# Fitting a minibinder to an HPt domain

How can a small helical protein cover exposed methionines and aromatic rings while also satisfying the lysines and polar loop beside them? That is the problem posed by this site on an HPt domain-containing protein from Eubacteriales. All structures and outcomes here are computed predictions, untested by experiment.

Target sequence: MITKEFCDEWDGVGLNVKDMIEHFMDSESMFLKYLYKFFDSADSVVLELTSAAEREDYQQMLFSAHALKGLAGNIGLNGVFLPAKKIVDDIRSGDHSQCGEEFRKLQENYYKAAGIAKKYKQA

Starting binder, 63 residues: SDAEELLRRARSLPKLGYKVSRMILSVFGKGVSEAEKAAARKIVVIYEAYRAGDEEALKLLKQ

Predicted complex (target, then binder):
């Protein structure tokens, strides 16, 4: 159910609901289907990234962040996409200095988004 | 069905239908039905033919 409250909550994690429905050919049902499927795929990748960040394993962080960048980009979840992209770009350039901060931002936004999804998927 | 919805929307919006179909095949293929994957493949093939110069290719989405 696409309400103003629904849109406002997703805006808080960088997902513009109306723009993304347009990208899914004006289909609310198609957008919602793939929005919720994102979390089915992304949970394990976020756990892999978390473990890599704790170990400062930057090659594994690059791999996991690159996968998450792609997944989040497909559904327009910019609160996850942008930190993932920054991690990828920084590691590729040999700069690890911001990876911890960007990971914490990514983690916070991912679980906030997962909470929003759970709230409305069951409603 | 999801396959019918995908094809119906792609007939009106073929570029976006192409982008969504590629996403389905590359990212979510294991989580969707064979019918939806077949619809996505059809959209991809048709749109790529259209981009390659077959201006009549988009008519095949109506089938």
């Amino acid at each position: 159910m696409i309400t103003k409250e629904f849109c406002d909550e997703w805006d808080g994690v960088g997902l513009n609901v109306k723009d993304m429905i347009e990208h899914f050919m004006d289909s609310e049902s198609m957008f919602l289907k793939y929005l919720y499927k994102f979390f089915d795929s992304a949970d394990s990748v976020v756990l892999e990234l978390t473990s890599a960040a704790e170990r400062e394993d930057y090659q594994q962080m690059l791999f996991s962040a690159h996968a998450l960048k792609g997944l989040a980009g497909n559904i327009g979840l910019n609160g996850v996409f942008l930190p993932a992209k920054k991690i990828v770009d920084d590691i590729r350039s040999g700069d690890h200095s911001q990876c911890g901060e960007e990971f914490r931002k990514l983690q916070e936004n991912y679980y906030k988004a997962a909470g929003i999804a759970k709230k409305y998927k069951q409603a | 069905s999801d396959a019918e919805e995908l094809l119906r929307r792609a007939r009106s919006l073929p570029k976006l239908g192409y982008k969504v179909s590629r996403m389905i095949l590359s990212v979510f293929g294991k989580g969707v039905s064979e019918a939806e994957k077949a619809a996505a493949r059809k959209i991809v093939v048709i749109y790529e033919a259209y981009r390659a110069g077959d201006e009549e290719a988009l008519k095949l989405l109506k089938q």

The site includes a target loop, Met25 to Ser27, and helices bearing Phe24, Met30, Lys33, Tyr34, Lys37, Leu71 and Asn74. Each trial mutates the running best, which is initially the starting binder.

## Trial 1: Arg9→Leu

What happens when leucine replaces this arginine in the binder's first helix?

Result: Predicted binding is greatly reduced, and the starting design is kept. Arg9 hydrogen-bonds to the backbone of target Met25 and Asp26 and lies against Met25 and Ser27. Leucine's side chain cannot form such bonds, which may be why the variant has no reliable placement.

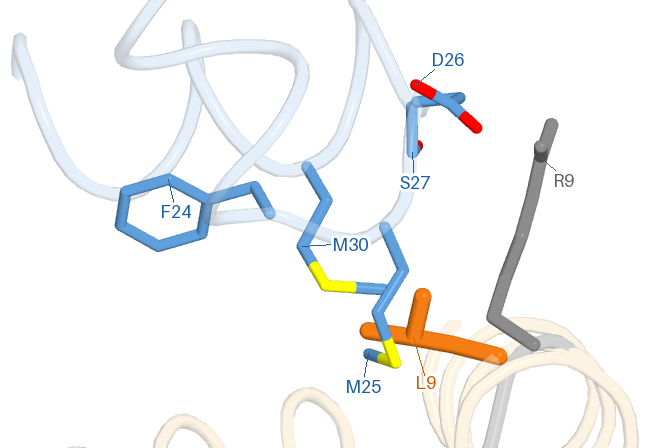
Arg9→Leu is overlaid on the earlier pose, with the old side chain gray, the new one orange, and target residues including Met25, Asp26 and Ser27 blue. In every panel, a dashed line is a polar contact in that particular model; only those that persist from model to model count as bonds in the text.

## Trial 2: Leu16→Met/Gly17→Leu/Ile24→Gln

How does the second helix respond to a mix of added bulk and polarity?

Result: The combination is computed to be strongly unfavorable. Beforehand, Leu16 rests on target Met25, Gly17 grazes it, and Ile24 meets target Tyr34. The variant's position is uncertain, so crowding at binder position 17 and lost hydrophobic contact at 24 are only possible causes.

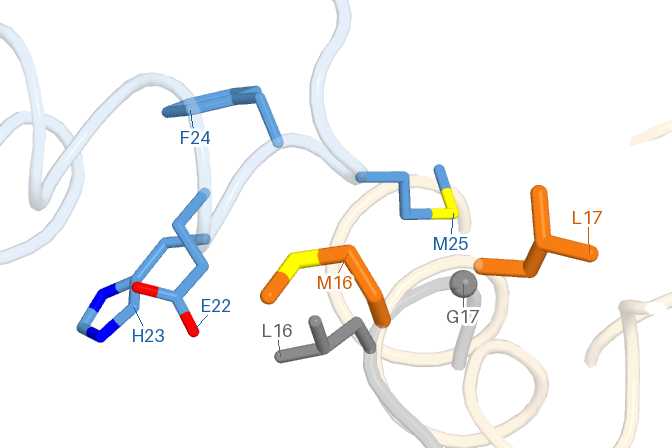
Leu16→Met and Gly17→Leu are overlaid on the earlier pose near target His23, Phe24 and Met25.

## Trial 3: Ser12→Thr/Val27→Asp/Phe28→Asp

What comes of threonine in the first helix and two aspartates where the second ends?

Result: Predicted binding is sharply reduced, with no dependable model of the complex. Ser12 has no lasting target contact, but Val27 brushes target Leu71 and Asn74, and Phe28 nestles against target Tyr34, Lys37 and Phe38. Burying carboxylates here is probably costly, although no mutation is tested alone.

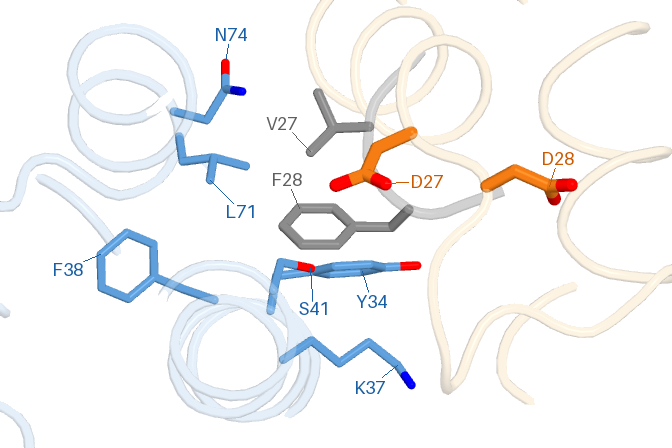
Phe28→Asp and Val27→Asp are overlaid on the earlier pose beside target Tyr34, Lys37, Phe38 and Leu71.

## Trial 4: Asp2→Glu/Glu5→Asp/Ile24→Phe

What if two first-helix acids trade lengths and the second helix gains a ring?

Result: This set is computed to be highly unfavorable. In the running best, Asp2 forms a salt bridge with target Lys33, Glu5 hydrogen-bonds to target Ser27, and Ile24 touches target Tyr34. The variant cannot be placed with confidence. Since charge is conserved, altered reach or bulk is the likelier cause.

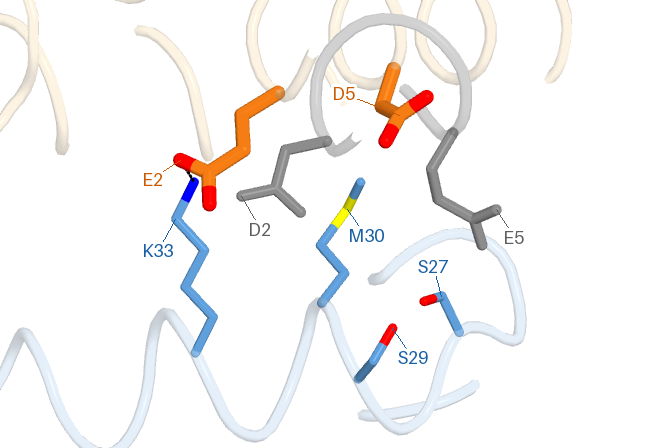
Asp2→Glu and Glu5→Asp appear with target Ser27, Ser29, Met30 and Lys33.

## Trial 5: Leu6→His

How does histidine fare in place of this first-helix leucine?

Result: Predicted binding is much reduced. Leu6 sits against target Met30, a pairing of nonpolar side chains. The more polar histidine presumably suits that surface poorly, and no convincing bound arrangement emerges.

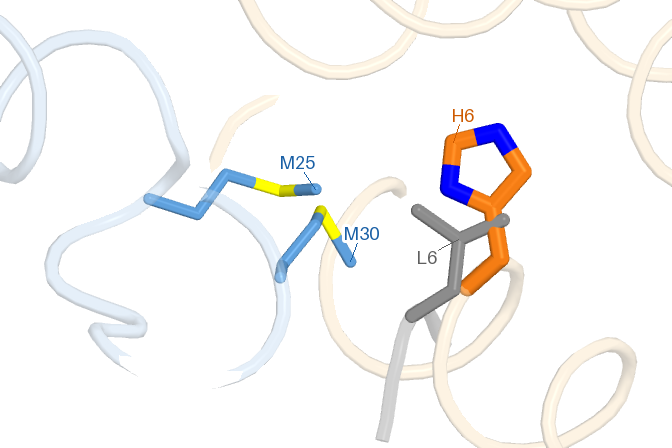
Leu6→His is shown beside target Met25 and Met30.

## Trial 6: Leu13→His

What does the same exchange do in the loop after the first helix?

Result: Predicted binding is improved, and His13 joins the running best. Both leucine and histidine lie against target Met25, so the contacts do not explain the gain. A polar ring may suit a partly exposed position, touching methionine while remaining hydrated.

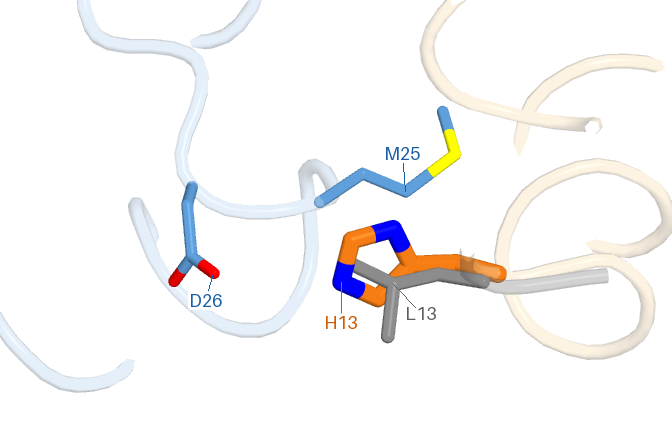
Leu13→His is shown with target Met25 and Asp26.

## Trial 7: Asp2→Glu/His13→Met/Leu16→Arg

What follows from longer side chains in the first helix, the loop and the second helix?

Result: Together they are computed to be very unfavorable. Glu2 keeps the salt bridge to target Lys33, and Met13 still meets target Met25. Position 16 leaves target His23 and Met25 for Glu22, whose backbone the arginine hydrogen-bonds. Binder Val20 gains target His23, while Glu5 loses its bond to target Ser27. Losing His13 and uncovering target Met25 could both contribute.

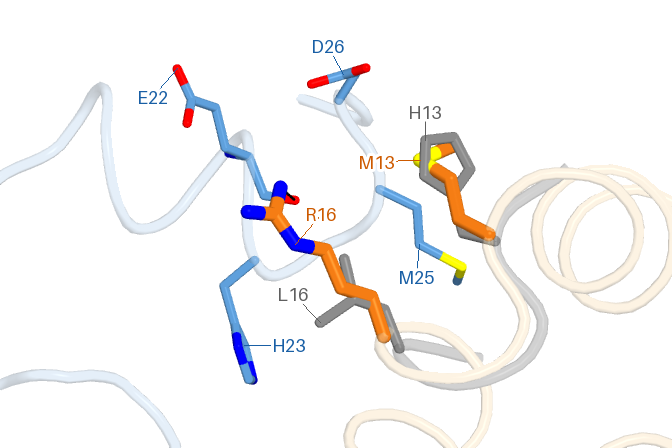
Leu16→Arg and His13→Met appear with target Glu22, His23 and Met25.

## Trial 8: Arg9→Pro/Val27→Ile/Val32→Ala

How does the binder take a first-helix proline, a second-helix isoleucine and a loop alanine?

Result: Predicted binding is heavily reduced. Pro9 touches target Met25 but lacks arginine's bonds to the target backbone, and binder Glu5 loses its bond to target Ser27. Ile27 stays on target Leu71, while Ala32 gives up valine's contact with target Tyr34 and Lys37. Proline may also distort the helix, but these effects cannot be separated.

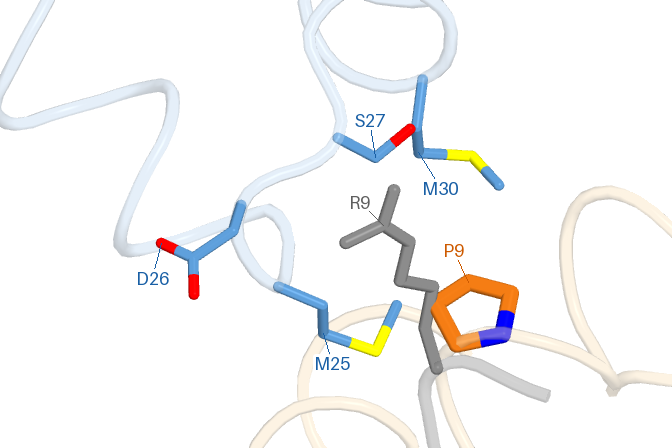
Arg9→Pro is drawn with target Met25, Asp26 and Ser27.

## Trial 9: Val27→Phe

What does an aromatic ring do at the end of the second helix?

Result: The mutation is computed to be favorable and is carried forward. Valine rests on target Leu71, whereas phenylalanine also reaches Gly70 and Asn74. The larger side chain probably covers this patch more fully.

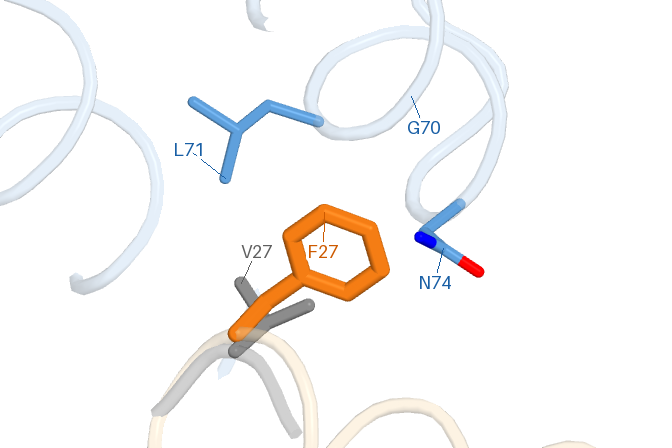
Val27→Phe is shown against target Gly70, Leu71 and Asn74.

## Trial 10: Phe27→Tyr/Lys37→Leu/Lys62→Tyr

What if that ring gains a hydroxyl while the binder's third and fourth helices each lose a lysine?

Result: Predicted binding is improved, and all three mutations enter the running best. The ring moves from target Gly70, Leu71 and Asn74 to target Tyr34 and Lys37. Binder Phe28 loses those two partners and target Phe38, while the backbone of binder Lys30 gains a hydrogen bond to target Lys37.

Binder positions 37 and 62 have no persistent target contact before or after, though shedding positive charge could help near the target's lysines. No single mutation can take the credit.

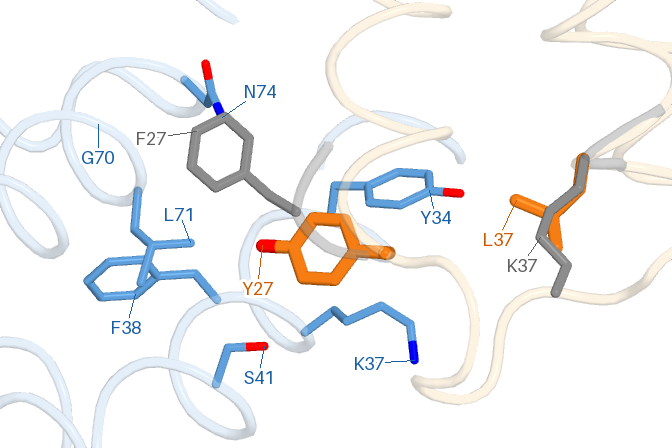
The binder's Phe27→Tyr and Lys37→Leu appear with target Tyr34, Lys37, Leu71 and Asn74.

## Trial 11: Tyr27→Ala

What happens when this tyrosine shrinks to a methyl group?

Result: Predicted binding is reduced. Alanine gives up target Tyr34 and Lys37 and only skims Ser41, Leu71 and Asn74. Binder Phe28 returns to the vacated surface, apparently without making up the loss. The binder's Lys30 backbone bond disappears, as do the contacts of Glu5 with target Met30 and Lys19 with target His23.

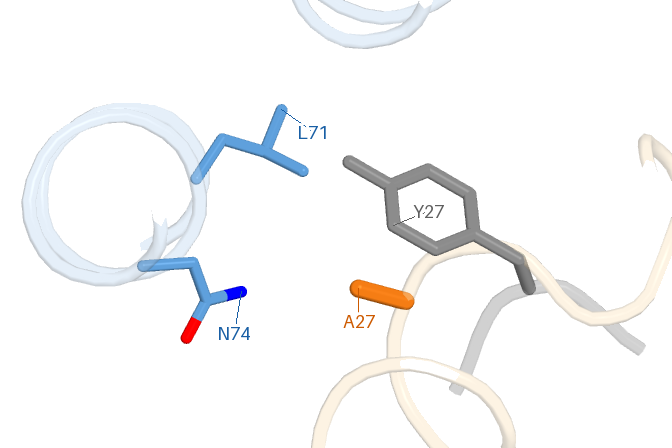
Tyr27→Ala is shown near target Leu71 and Asn74, with the old binder overlaid on the new pose.

## Trial 12: Glu36→Ala

What is the effect of removing this third-helix carboxylate?

Result: The change is computed to be strongly unfavorable. Glu36 forms a salt bridge with target Lys33 and a hydrogen bond with target Tyr34. Alanine makes neither, and binder Lys19 also loses target His23. The glutamate appears to be a polar anchor.

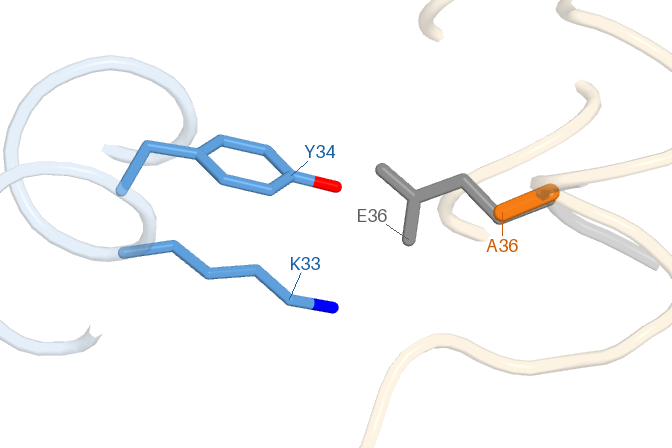
Glu36→Ala is drawn with target Lys33 and Tyr34.

## Trial 13: Tyr27→Asn

How does a small amide compare with the second helix's terminal tyrosine?

Result: With asparagine, predicted binding is reduced. It settles on target Leu71 instead of Tyr34 and Lys37. Binder Asp2 gains close contact with target Lys33, but Glu5 parts from target Met30. Polarity alone seems a poor substitute for a broad ring.

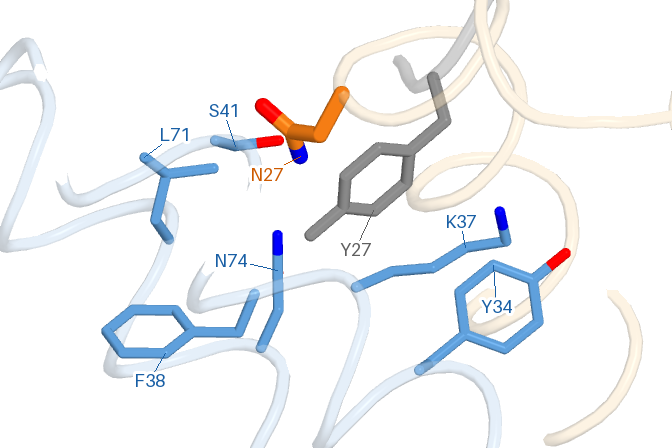
Tyr27→Asn appears among target Tyr34, Lys37 and Leu71.

## Trial 14: Glu36→Arg

What does reversing this charge in the third helix do?

Result: Predicted binding is greatly reduced, and the binder's placement becomes uncertain. Arginine removes the carboxylate that engages target Lys33 and Tyr34, and its positive charge probably repels that lysine.

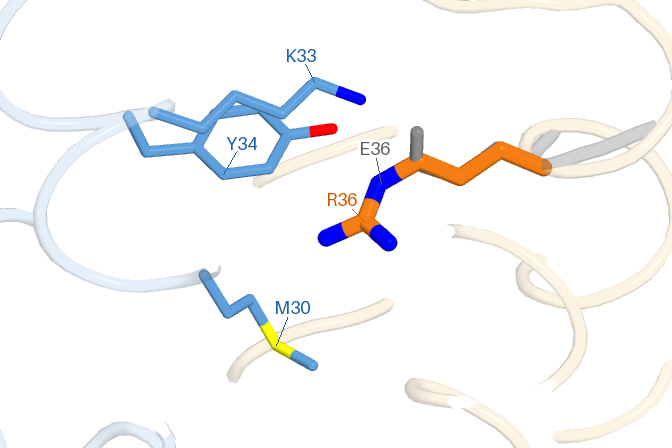
Glu36→Arg is overlaid on the earlier pose beside target Met30, Lys33 and Tyr34.

## Trial 15: Gly17→Leu/Lys19→Glu/Ile24→Val

How do two size changes and a charge reversal affect the second helix?

Result: The trio is computed to be highly unfavorable. In the running best, Gly17 lightly contacts target Met25, Lys19 lies along target His23, and Ile24 meets target Tyr34. No trustworthy complex is available to show the cause. Gly17→Leu recurs from trial 2, which makes crowding plausible but unproven.

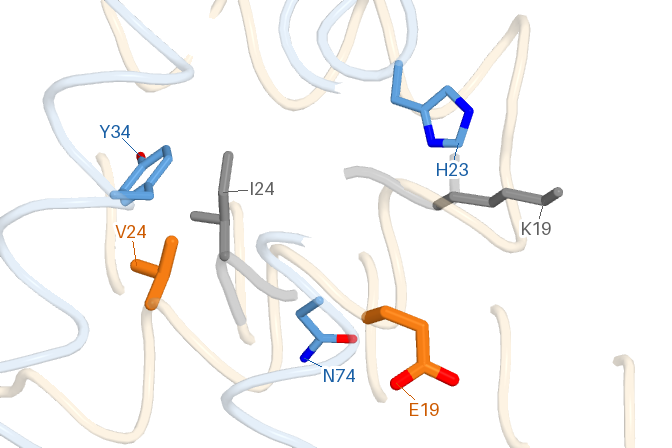
Ile24→Val and Lys19→Glu are shown with target His23, Tyr34 and Asn74.

## Trial 16: His13→Leu

What happens if the loop's original leucine returns in this newer background?

Result: Predicted binding is reduced, in agreement with trial 6. Either residue touches target Met25, but binder Glu5 now loses target Ser27 and Met30, and Tyr27 shifts from target Tyr34 toward Gly70, Leu71 and Asn74. Histidine may therefore influence how the whole binder sits.

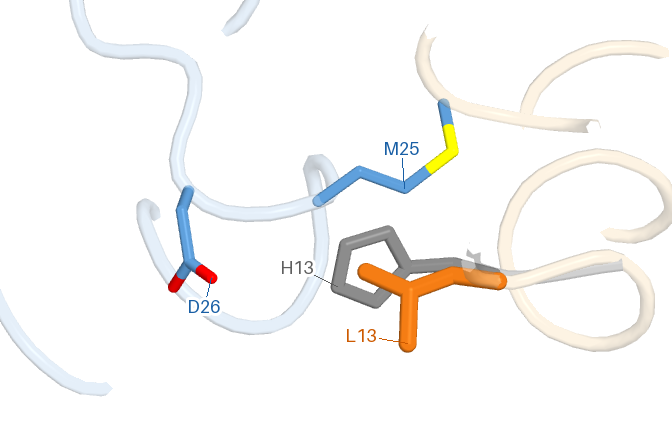
His13→Leu is drawn beside target Met25 and Asp26.

## Trial 17: Tyr27→Lys

How does a long, flexible cation fare at the end of the second helix?

Result: Lysine is computed to be unfavorable. It lies on target Leu71, leaving target Tyr34, Lys37 and Phe38 to binder Phe28. Binder Glu5, Lys19 and Lys30 lose the same contacts as with alanine, suggesting that length cannot replace the ring.

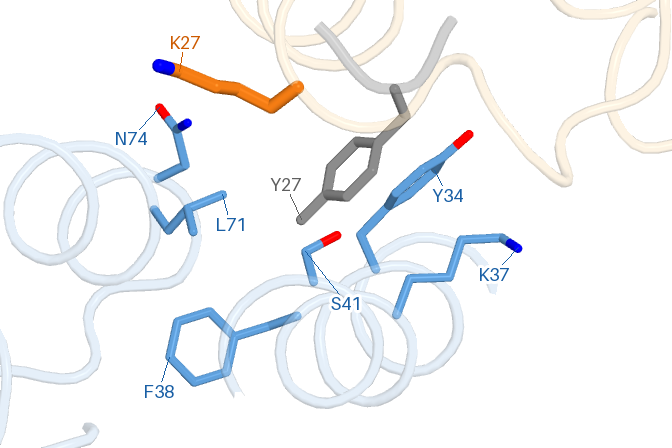
Tyr27→Lys appears with target Tyr34, Lys37, Phe38 and Leu71.

## Trial 18: Glu36→Asp

What if the third-helix acid is one methylene shorter?

Result: Predicted binding is reduced, though less than with alanine or arginine. Aspartate keeps the salt bridge to target Lys33 but loses the hydrogen bond to Tyr34. Binder Tyr27 moves from target Tyr34 and Lys37 to Gly70 and Leu71, and the binder's Lys30 backbone bond is lost. Both charge and reach appear to matter.

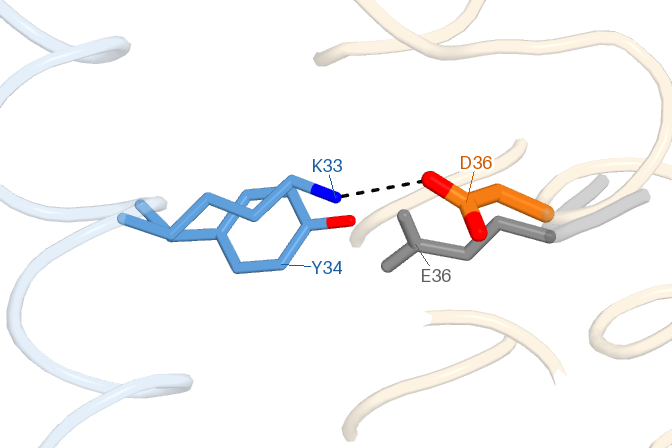
Glu36→Asp is shown with target Lys33 and Tyr34.

## What does this target want from a binder?

The best design overall comes from trial 10. It carries Leu13→His/Val27→Tyr/Lys37→Leu/Lys62→Tyr, its interface is confidently modelled, and its predicted binding is greatly improved over the start.

Final binder: SDAEELLRRARSHPKLGYKVSRMILSYFGKGVSEAELAAARKIVVIYEAYRAGDEEALKLLYQ

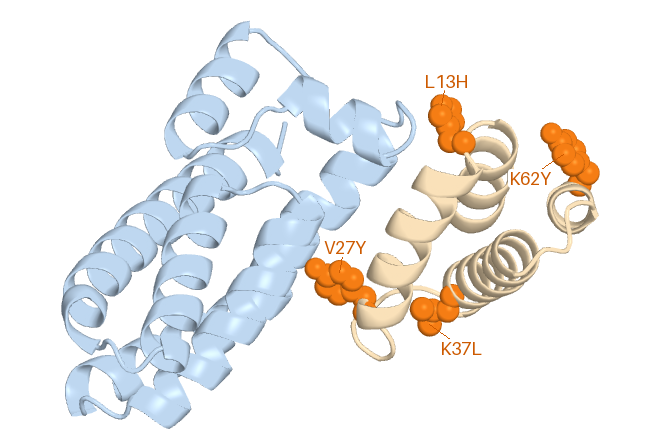
The final complex shows the target in pale blue and the binder in pale orange, with side chains that differ from the start as orange spheres.

At the target's loop, the predictions favor binder Arg9 for hydrogen bonds to the backbone and His13 beside target Met25. They favor nonpolar Leu6 against target Met30. Binder Leu16, Val20, Met23, Ile24 and Val32 extend the hydrophobic cover over target Phe24, Met25 and Tyr34, although none is tested alone.

On the target's helices, the predictions favor glutamate at binder position 36, long enough to engage both target Lys33 and Tyr34. They also favor an aromatic ring at binder position 27, where phenylalanine outperforms valine and tyrosine outperforms alanine, asparagine and lysine. The two rings are never compared in isolation.

The predictions argue against removing Arg9's hydrogen bonds, putting histidine at position 6, dropping the ring at 27, or shortening, neutralizing or reversing the acid at 36. Less certainly, because the evidence comes from combined mutations, they also disfavor bulk at binder position 17 and acids at 27 and 28.